A tyrosine on a helix of the bacterial FAD assembly factor SdhE lay at the centre of this site, with both chains of the starting antibody Fv resting against it. None of these binders was made or assayed, and their structures and binding effects are all predictions.

Target sequence: MRRYILGAHANIEKDRGLDDRRKRLLYRANHCGMKENDVLLGRFAHARLPELSEGEVDLFENIMNHSDNDLYNWLTGREPTPDFVDSPVLRQIKEFNEKS

Starting Fv: VH: EVQLVQSGAEVKKPGSSVKVSCKASGYTSNSPFASWVRQAPGQGLEWMGEITPTFLITYYAQKFQGRVTITADESTSTAYMELSSLRSEDTAVYYCARLFKGGNFYNDYWGQGTLVTVSS VL: NFMLTQPHSVSESPGKTVTISCTRSSGSININQVQWYQQRPGSAPTTVIYRLGERPSGVPDRFSGSIDSSSNSASLTISGLKTEDEADYYCQSIDLDAPRQVFGGGTKLTVL

The predicted pose of the binder on its target:
Amino acid sequence: MRRYILGAHANIEKDRGLDDRRKRLLYRANHCGMKENDVLLGRFAHARLPELSEGEVDLFENIMNHSDNDLYNWLTGREPTPDFVDSPVLRQIKEFNEKS
Amino acid sequence: EVQLVQSGAEVKKPGSSVKVSCKASGYTSNSPFASWVRQAPGQGLEWMGEITPTFLITYYAQKFQGRVTITADESTSTAYMELSSLRSEDTAVYYCARLFKGGNFYNDYWGQGTLVTVSS
Amino acid sequence: NFMLTQPHSVSESPGKTVTISCTRSSGSININQVQWYQQRPGSAPTTVIYRLGERPSGVPDRFSGSIDSSSNSASLTISGLKTEDEADYYCQSIDLDAPRQVFGGGTKLTVL
Repeated sequence: MRRYILGAHANIEKDRGLDDRRKRLLYRANHCGMKENDVLLGRFAHARLPELSEGEVDLFENIMNHSDNDLYNWLTGREPTPDFVDSPVLRQIKEFNEKS
Repeated sequence: EVQLVQSGAEVKKPGSSVKVSCKASGYTSNSPFASWVRQAPGQGLEWMGEITPTFLITYYAQKFQGRVTITADESTSTAYMELSSLRSEDTAVYYCARLFKGGNFYNDYWGQGTLVTVSS
Repeated sequence: NFMLTQPHSVSESPGKTVTISCTRSSGSININQVQWYQQRPGSAPTTVIYRLGERPSGVPDRFSGSIDSSSNSASLTISGLKTEDEADYYCQSIDLDAPRQVFGGGTKLTVL
């Protein structure tokens, strides 16, 4: 399976192929209100955010808008995920963290 | 023990550029990540930008956008900050600081500072 | 965008306790995102408090950090003041919307 290669090399040098939106989301994911969520969301964002589609970035941004306590409880399985929150990206985050 | 060693003081003319280096030593690291903070004489600390450990993503303060370039060389554990179109108000001590690994939460080690003097 | 406001100077006698405030102008202050740096004259800053009010190894426990949500401020408290504590102190936080680091204006601590 081929890893997504960010745009032309010159574009990588300017911003590593990340647009301003993805750079802001990456920053937010590493500065959560709980250190547990820095791990759960920040590690996923570092690994996957550059390669997500625009639609998947939309879903990730929506996930990031929930409270820290809700996200922790959903991502760790302490609470069931509501239907309106569940998404392919949320499931990817859960799977990413379950691989230890 | 981690040390951040910066390049030496520089005297520059207005309109020129300066490139300050910041080398990490004292243990093995593959991520030469740094935040850059300057301090004009008698003034407070001013964040300029940073380069993160994971994807070498750069973030710049709006004030310096277009004049500052922050880079890193993982093979030498060295970060660089280049400031162009220098003006007299750019006279300051320029510090590098290592970002805490596992995120960009705070600065945990600081370099000794590099005085850049811009004289008309 | 927000600012961090610190008093310009504070002073206190050796052995006493001083508190340095850091007030955030908009948006809620968060203990995970507040750091404190000490800068002695002629020296580079050093970190004395980082996220969750934690101290790096080697920083004495007479240094402590706290948050007051009602005043939207952080505080650095130094008890048992020593003459070597005379320094400038900076708070720092993060503007997630920019993004950027934000420094307070600094506080000069004089130990009389």

Numbering runs sequentially along each chain rather than following an antibody scheme. Binder residues are marked VH or VL, and unmarked residues, such as that tyrosine, Y27, belong to the target.

## Step 1: VL N32V

VL N32, in CDR-L1, lay against G33 and hydrogen-bonded to its backbone. Substituting valine reduced predicted binding, and the starting design remained the running best. The variant could not be placed reliably on the target. A valine side chain cannot hydrogen-bond, so it probably suited this exposed loop backbone less well than an amide did.

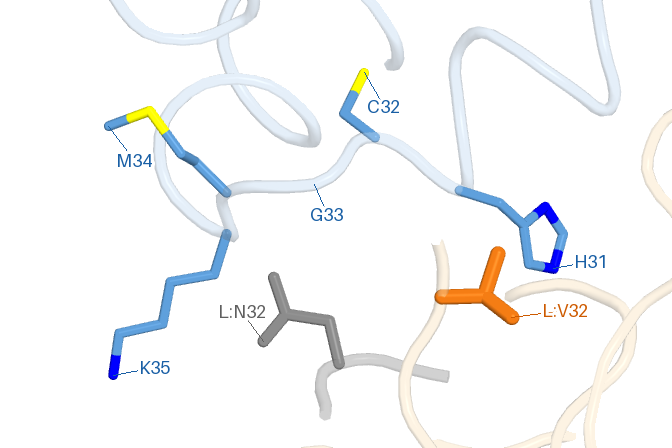
VL N32V laid onto the earlier pose, with the old side chain gray, the new one orange and target residues H31 to K35 blue. Only one of the repeated predictions is pictured each time, with dashes for its possible hydrogen bonds; the text goes by what most predictions agree on, which may be fewer bonds.

## Step 2: VH L56G

VH L56, in CDR-H2, had no consistent contact with the target. With glycine there, predicted binding improved, giving a new running best. The glycine only grazed Y4, but the Fv shifted, bringing VH T54 against L26 and VH F55 against Y4. Less bulk or a more flexible backbone may have let these neighbours settle.

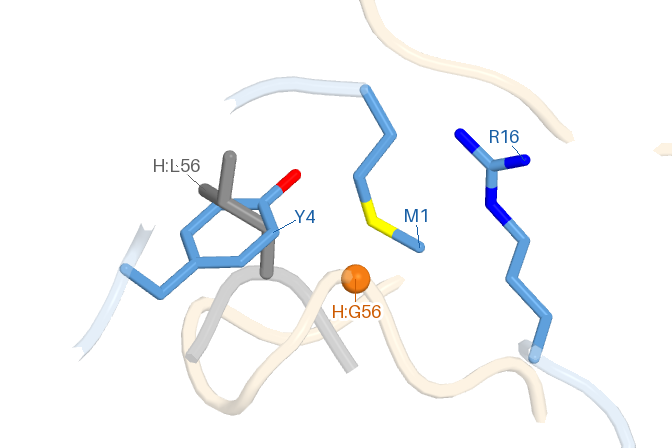
VH L56G, with target residues M1, Y4 and R16.

## Step 3: VL P99L

The ring of VL P99, in CDR-L3, rested on Y27. Leucine greatly reduced predicted binding and was dropped. No dependable binding position emerged. Proline probably both shaped the loop and offered the tyrosine a compact surface, which a longer, flexible side chain would do poorly.

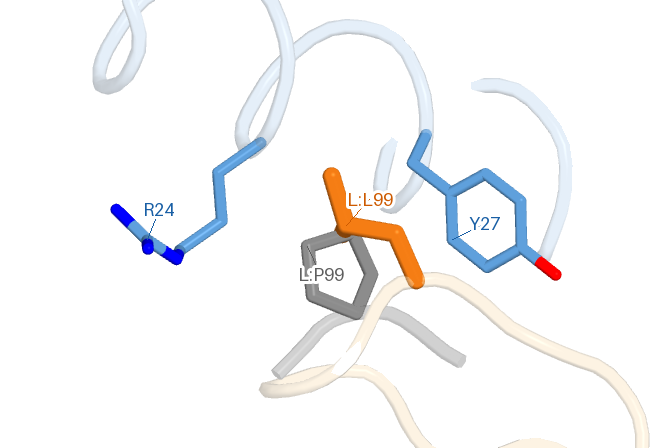
VL P99L, with target residues R24 and Y27.

## Step 4: VH F55I

VH F55, in CDR-H2, contacted Y4 and P50. Predicted binding was essentially unchanged by isoleucine, and the running best kept phenylalanine. The isoleucine leaned on H46 instead, while VH T54 lost L26. One set of hydrophobic contacts seems to have been traded for another of similar value.

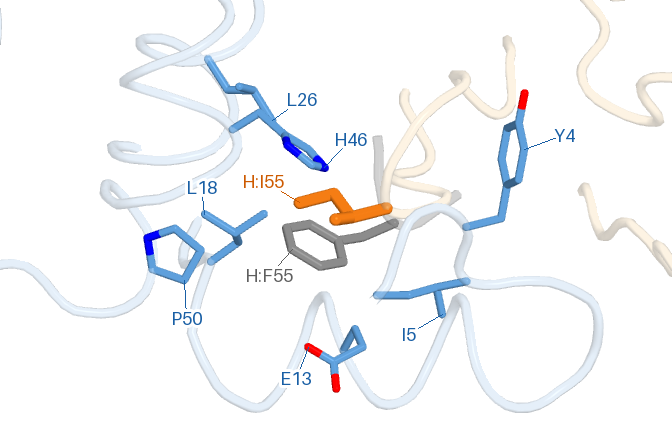
VH F55I among target residues including Y4, L26, H46 and P50.

## Step 5: VH T54S

VH T54, in CDR-H2, sat against L26 and H46 and hydrogen-bonded to the latter. Serine improved predicted binding and was carried forward alongside VH L56G. It kept only the L26 contact, and VH F55 left Y4, but the VH T58 backbone gained a hydrogen bond to E13 and framework residue VH T71 met I5. Removing the methyl group may have eased the loop's fit, and the hydrogen bond to H46 appeared dispensable.

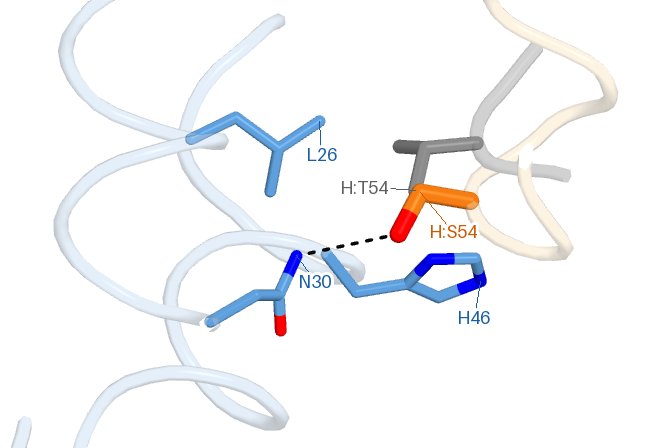
VH T54S, with target residues L26, N30 and H46.

## Step 6: VL Q101S

VL Q101, in CDR-L3, only brushed Y27. Shortening it to serine sharply reduced predicted binding, so glutamine stayed. Serine brushed Y27 too, but the Fv moved. New contacts formed, including a hydrogen bond from VH E50 to H31, while those just gained with E13 and I5 disappeared and VH F105 left N30. The glutamine's own target contact did not explain the loss; it may have supported the surrounding loops.

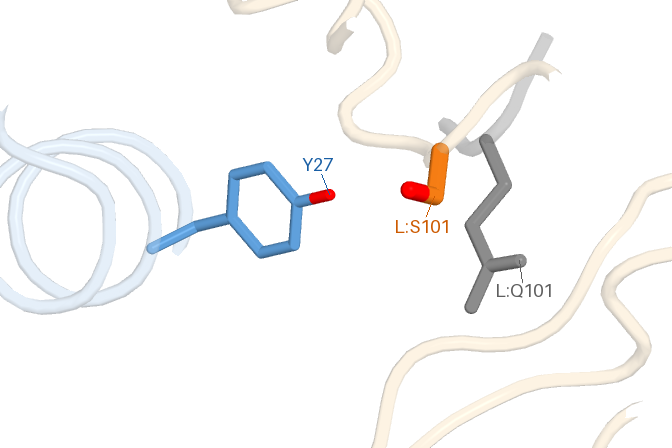
VL Q101S beside target residue Y27.

## Step 7: VH P53T

VH P53, in CDR-H2, made glancing contact with H46. Predicted binding was much reduced with threonine, which was not kept. That glancing contact persisted in a shifted pose, where VL R51 gained a hydrogen bond to the C32 backbone but VH lost contacts with K23, E13 and I5. The proline's likely contribution was to hold the loop in shape.

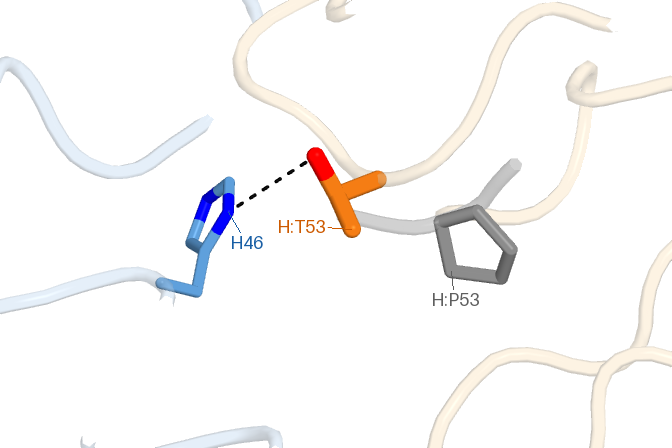
VH P53T beside target residue H46.

## Step 8: VH F55A

In the running best, VH F55 now lay against R16, H46 and P50. Cutting it back to alanine greatly reduced predicted binding, and the substitution was discarded. The variant had no well-defined pose. A methyl group was presumably too small to cover the surface that phenylalanine, or earlier isoleucine, had reached.

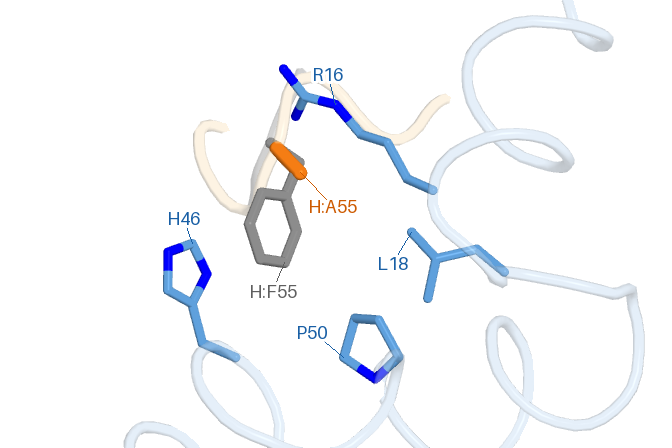
VH F55A laid onto the earlier pose, with target residues R16, L18, H46 and P50.

## Step 9: VH F55L, VH N104G, VH F105G and VL I94V

Before these substitutions, VH F55 contacted R16, H46 and P50. In CDR-H3, VH N104 skimmed N30 and D38 and VH F105 rested on N30, while VL I94 in CDR-L3 met H31. Together the changes strongly reduced predicted binding, and none was kept.

In the altered pose, the leucine retained only H46, the valine met Y27, and neither glycine held a contact. VH E50 gained a hydrogen bond to Y27, but contacts with E13, I5 and G33 were lost. The added glycines may have loosened CDR-H3, although no single substitution could be blamed.

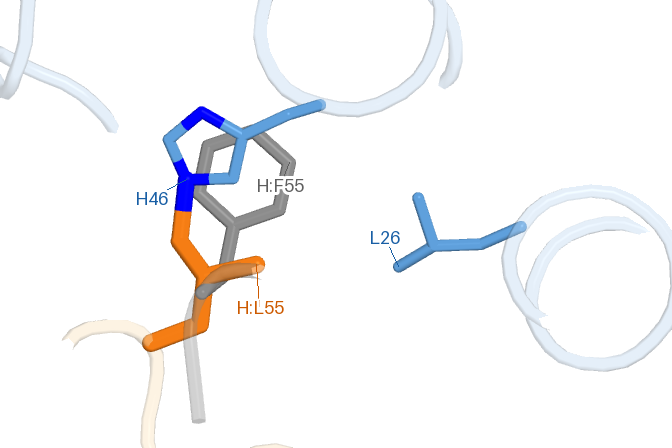
VH F55L, with the old binder laid onto the new pose near target residues L26 and H46.

## Step 10: VH F55L, VH G103E, VH N104G and VL Q33N

VH F55 again started against R16, H46 and P50, and VH G103 and VH N104 lay just within reach of N30 and D38. VL Q33, in CDR-L1, hydrogen-bonded to the H31 backbone. Predicted binding was reduced, and the running best stood.

The leucine kept H46, the glutamate stayed marginal, and the new glycine lost contact. As the Fv shifted, VH gained D15 but lost contacts with E13, I5 and N30. VL N33 merely grazed G33, probably being too short to reach the H31 backbone, though its share of the loss was not isolated.

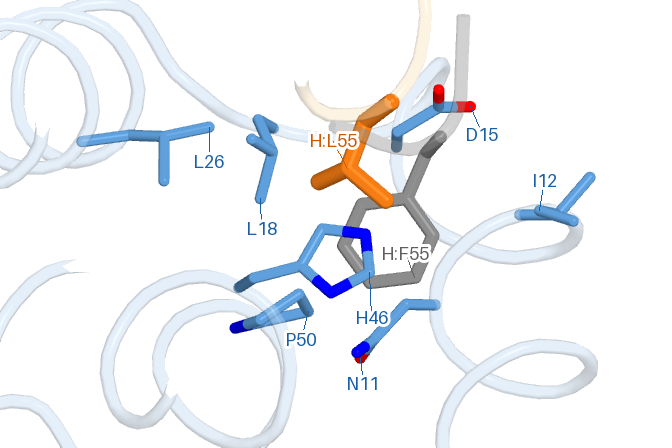
VH F55L among target residues including D15, L26, H46 and P50.

## Step 11: VL I94A

VL I94 pressed against H31 from CDR-L3. Alanine brought a large reduction in predicted binding and was rejected. No trustworthy placement of the Fv was found, suggesting that the surface around H31 needed more hydrophobic bulk than alanine supplied.

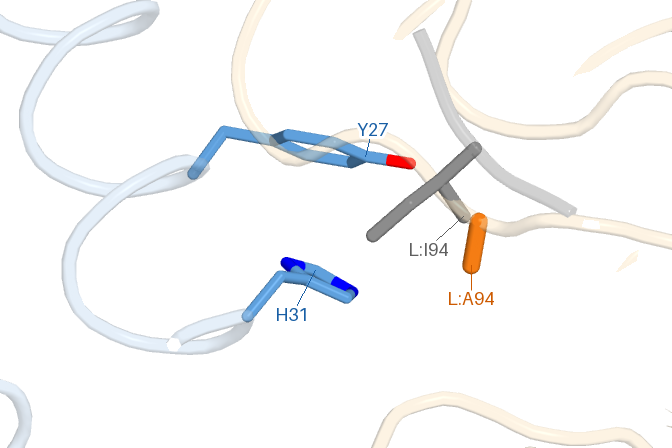
VL I94A laid onto the earlier pose, with target residues Y27 and H31.

## Step 12: VH G103E, VH F105M, VL I94V and VL R100S

In CDR-H3, VH G103 skimmed N30 and D38, and VH F105 rested on N30. In CDR-L3, VL I94 contacted H31, and VL R100 lightly touched Y27. Predicted binding improved, and all four substitutions entered the running best.

The valine contacted both Y27 and H31, the serine's backbone hydrogen-bonded to Y27, and VL N30 gained G33. The glutamate had no lasting contact, and the methionine only brushed N30 and H31. A closer fit of CDR-L3 around Y27 is a plausible reason, but no substitution was tested alone, and two had also appeared in rejected combinations.

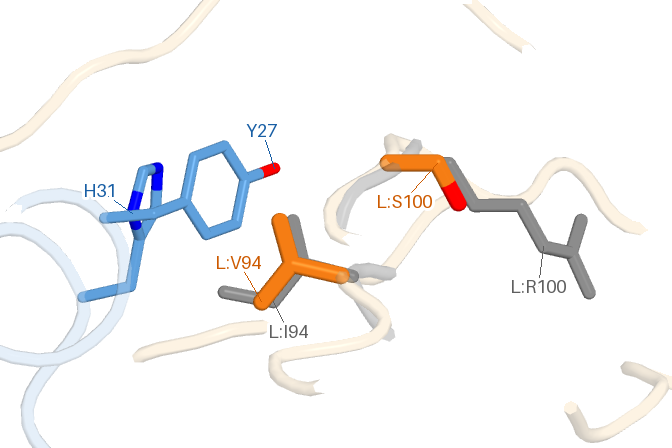
VL I94V and VL R100S, with target residues Y27 and H31.

## Step 13: VH F55L

By this point VH F55 rested on H46. Leucine alone greatly reduced predicted binding, so phenylalanine was retained. The leucine still met H46, but the pose changed. VH F33, in CDR-H1, moved onto Y27, N30 and H31, and the running best's contacts with L6, through VH F33, VH I51 and VH A72, were lost. Since isoleucine had been tolerated in an earlier background, side-chain shape and context probably mattered more than aromaticity itself.

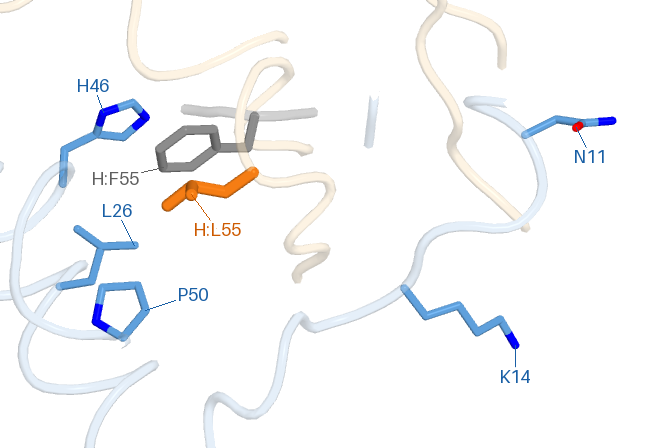
VH F55L, with target residues N11, K14, L26, H46 and P50.

## Step 14: VH T52I

VH T52, in CDR-H2, made no persistent target contact. Predicted binding was sharply reduced by isoleucine, and threonine stayed. The isoleucine reached L26, VH S54 hydrogen-bonded to H46 and VH F33 met H31, but the same L6 contacts vanished. The larger side chain may have levered the Fv away from a more favourable position.

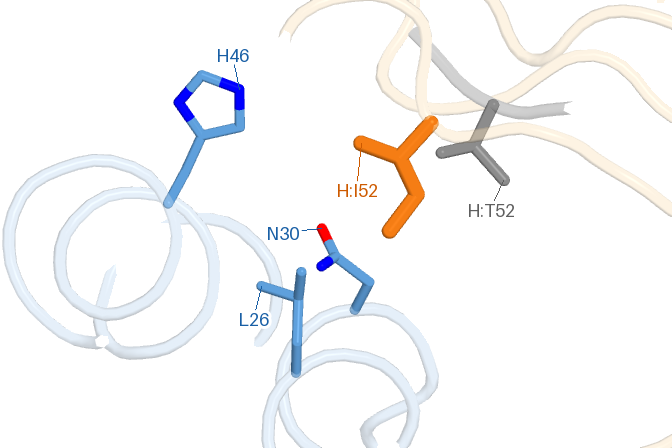
VH T52I, with target residues L26, N30 and H46.

## Step 15: VH F55L, VH I57T, VH N104G and VL N30T

In CDR-H2, VH F55 contacted H46, and VH I57 lay against L18 and K23. VH N104 touched and hydrogen-bonded to D38, and VL N30, in CDR-L1, met G33. This combination greatly reduced predicted binding and was set aside. Without a credible pose, contacts could not explain the result. VH F55L had been damaging alone and may have sufficed, leaving the other effects unknown.

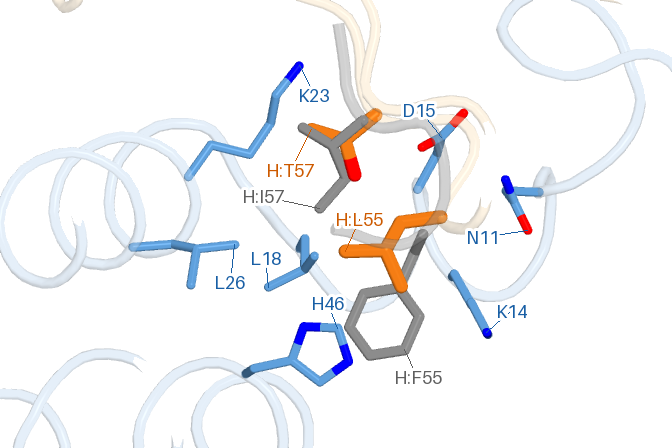
VH F55L and VH I57T laid onto the earlier pose, with target residues including L18, K23 and H46.

## The resulting design

The overall best came from step 12 and carried VH T54S, VH L56G, VH G103E, VH F105M, VL I94V and VL R100S. Its predicted binding was greatly improved over the start, and its interface was modelled with moderate confidence.

Final Fv: VH: EVQLVQSGAEVKKPGSSVKVSCKASGYTSNSPFASWVRQAPGQGLEWMGEITPSFGITYYAQKFQGRVTITADESTSTAYMELSSLRSEDTAVYYCARLFKGENMYNDYWGQGTLVTVSS VL: NFMLTQPHSVSESPGKTVTISCTRSSGSININQVQWYQQRPGSAPTTVIYRLGERPSGVPDRFSGSIDSSSNSASLTISGLKTEDEADYYCQSVDLDAPSQVFGGGTKLTVL

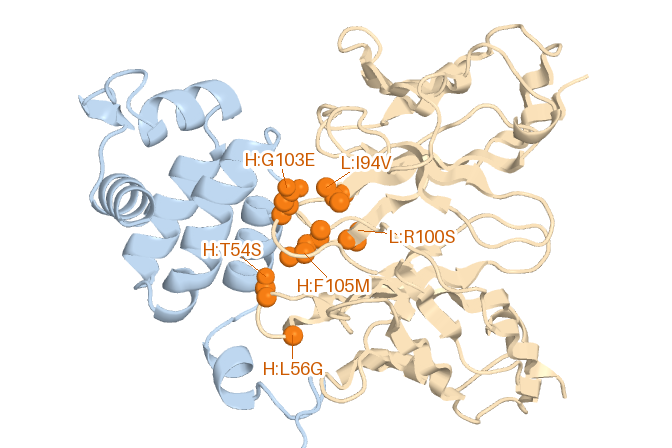
The final complex, with the target pale blue, the binder pale orange and side chains that differ from the start as orange spheres.

## What the target wants

The predictions favoured compact hydrophobic side chains around Y27 and H31, supplied by VL V94, VL L96 and VL P99, with VH Y59 also against Y27. Amides suited the polar region nearby: VL N32 and VL Q33 hydrogen-bonded to loop backbone, and VH N104 to D38. In CDR-H2, the favoured arrangement put bulky VH F55 on H46 and VH I57 on L18 and K23, with small residues at VH 54 and 56. VH F33, VH I51 and framework residues VH 71 to 74 held the target's N-terminal stretch around L6.

The predictions argued against alanine at VH 55 or VL 94, leucine at VH 55, isoleucine at VH 52 and valine at VL 32. They also favoured keeping VL P99, VH P53 and VL Q101, even though the latter two scarcely touched the target.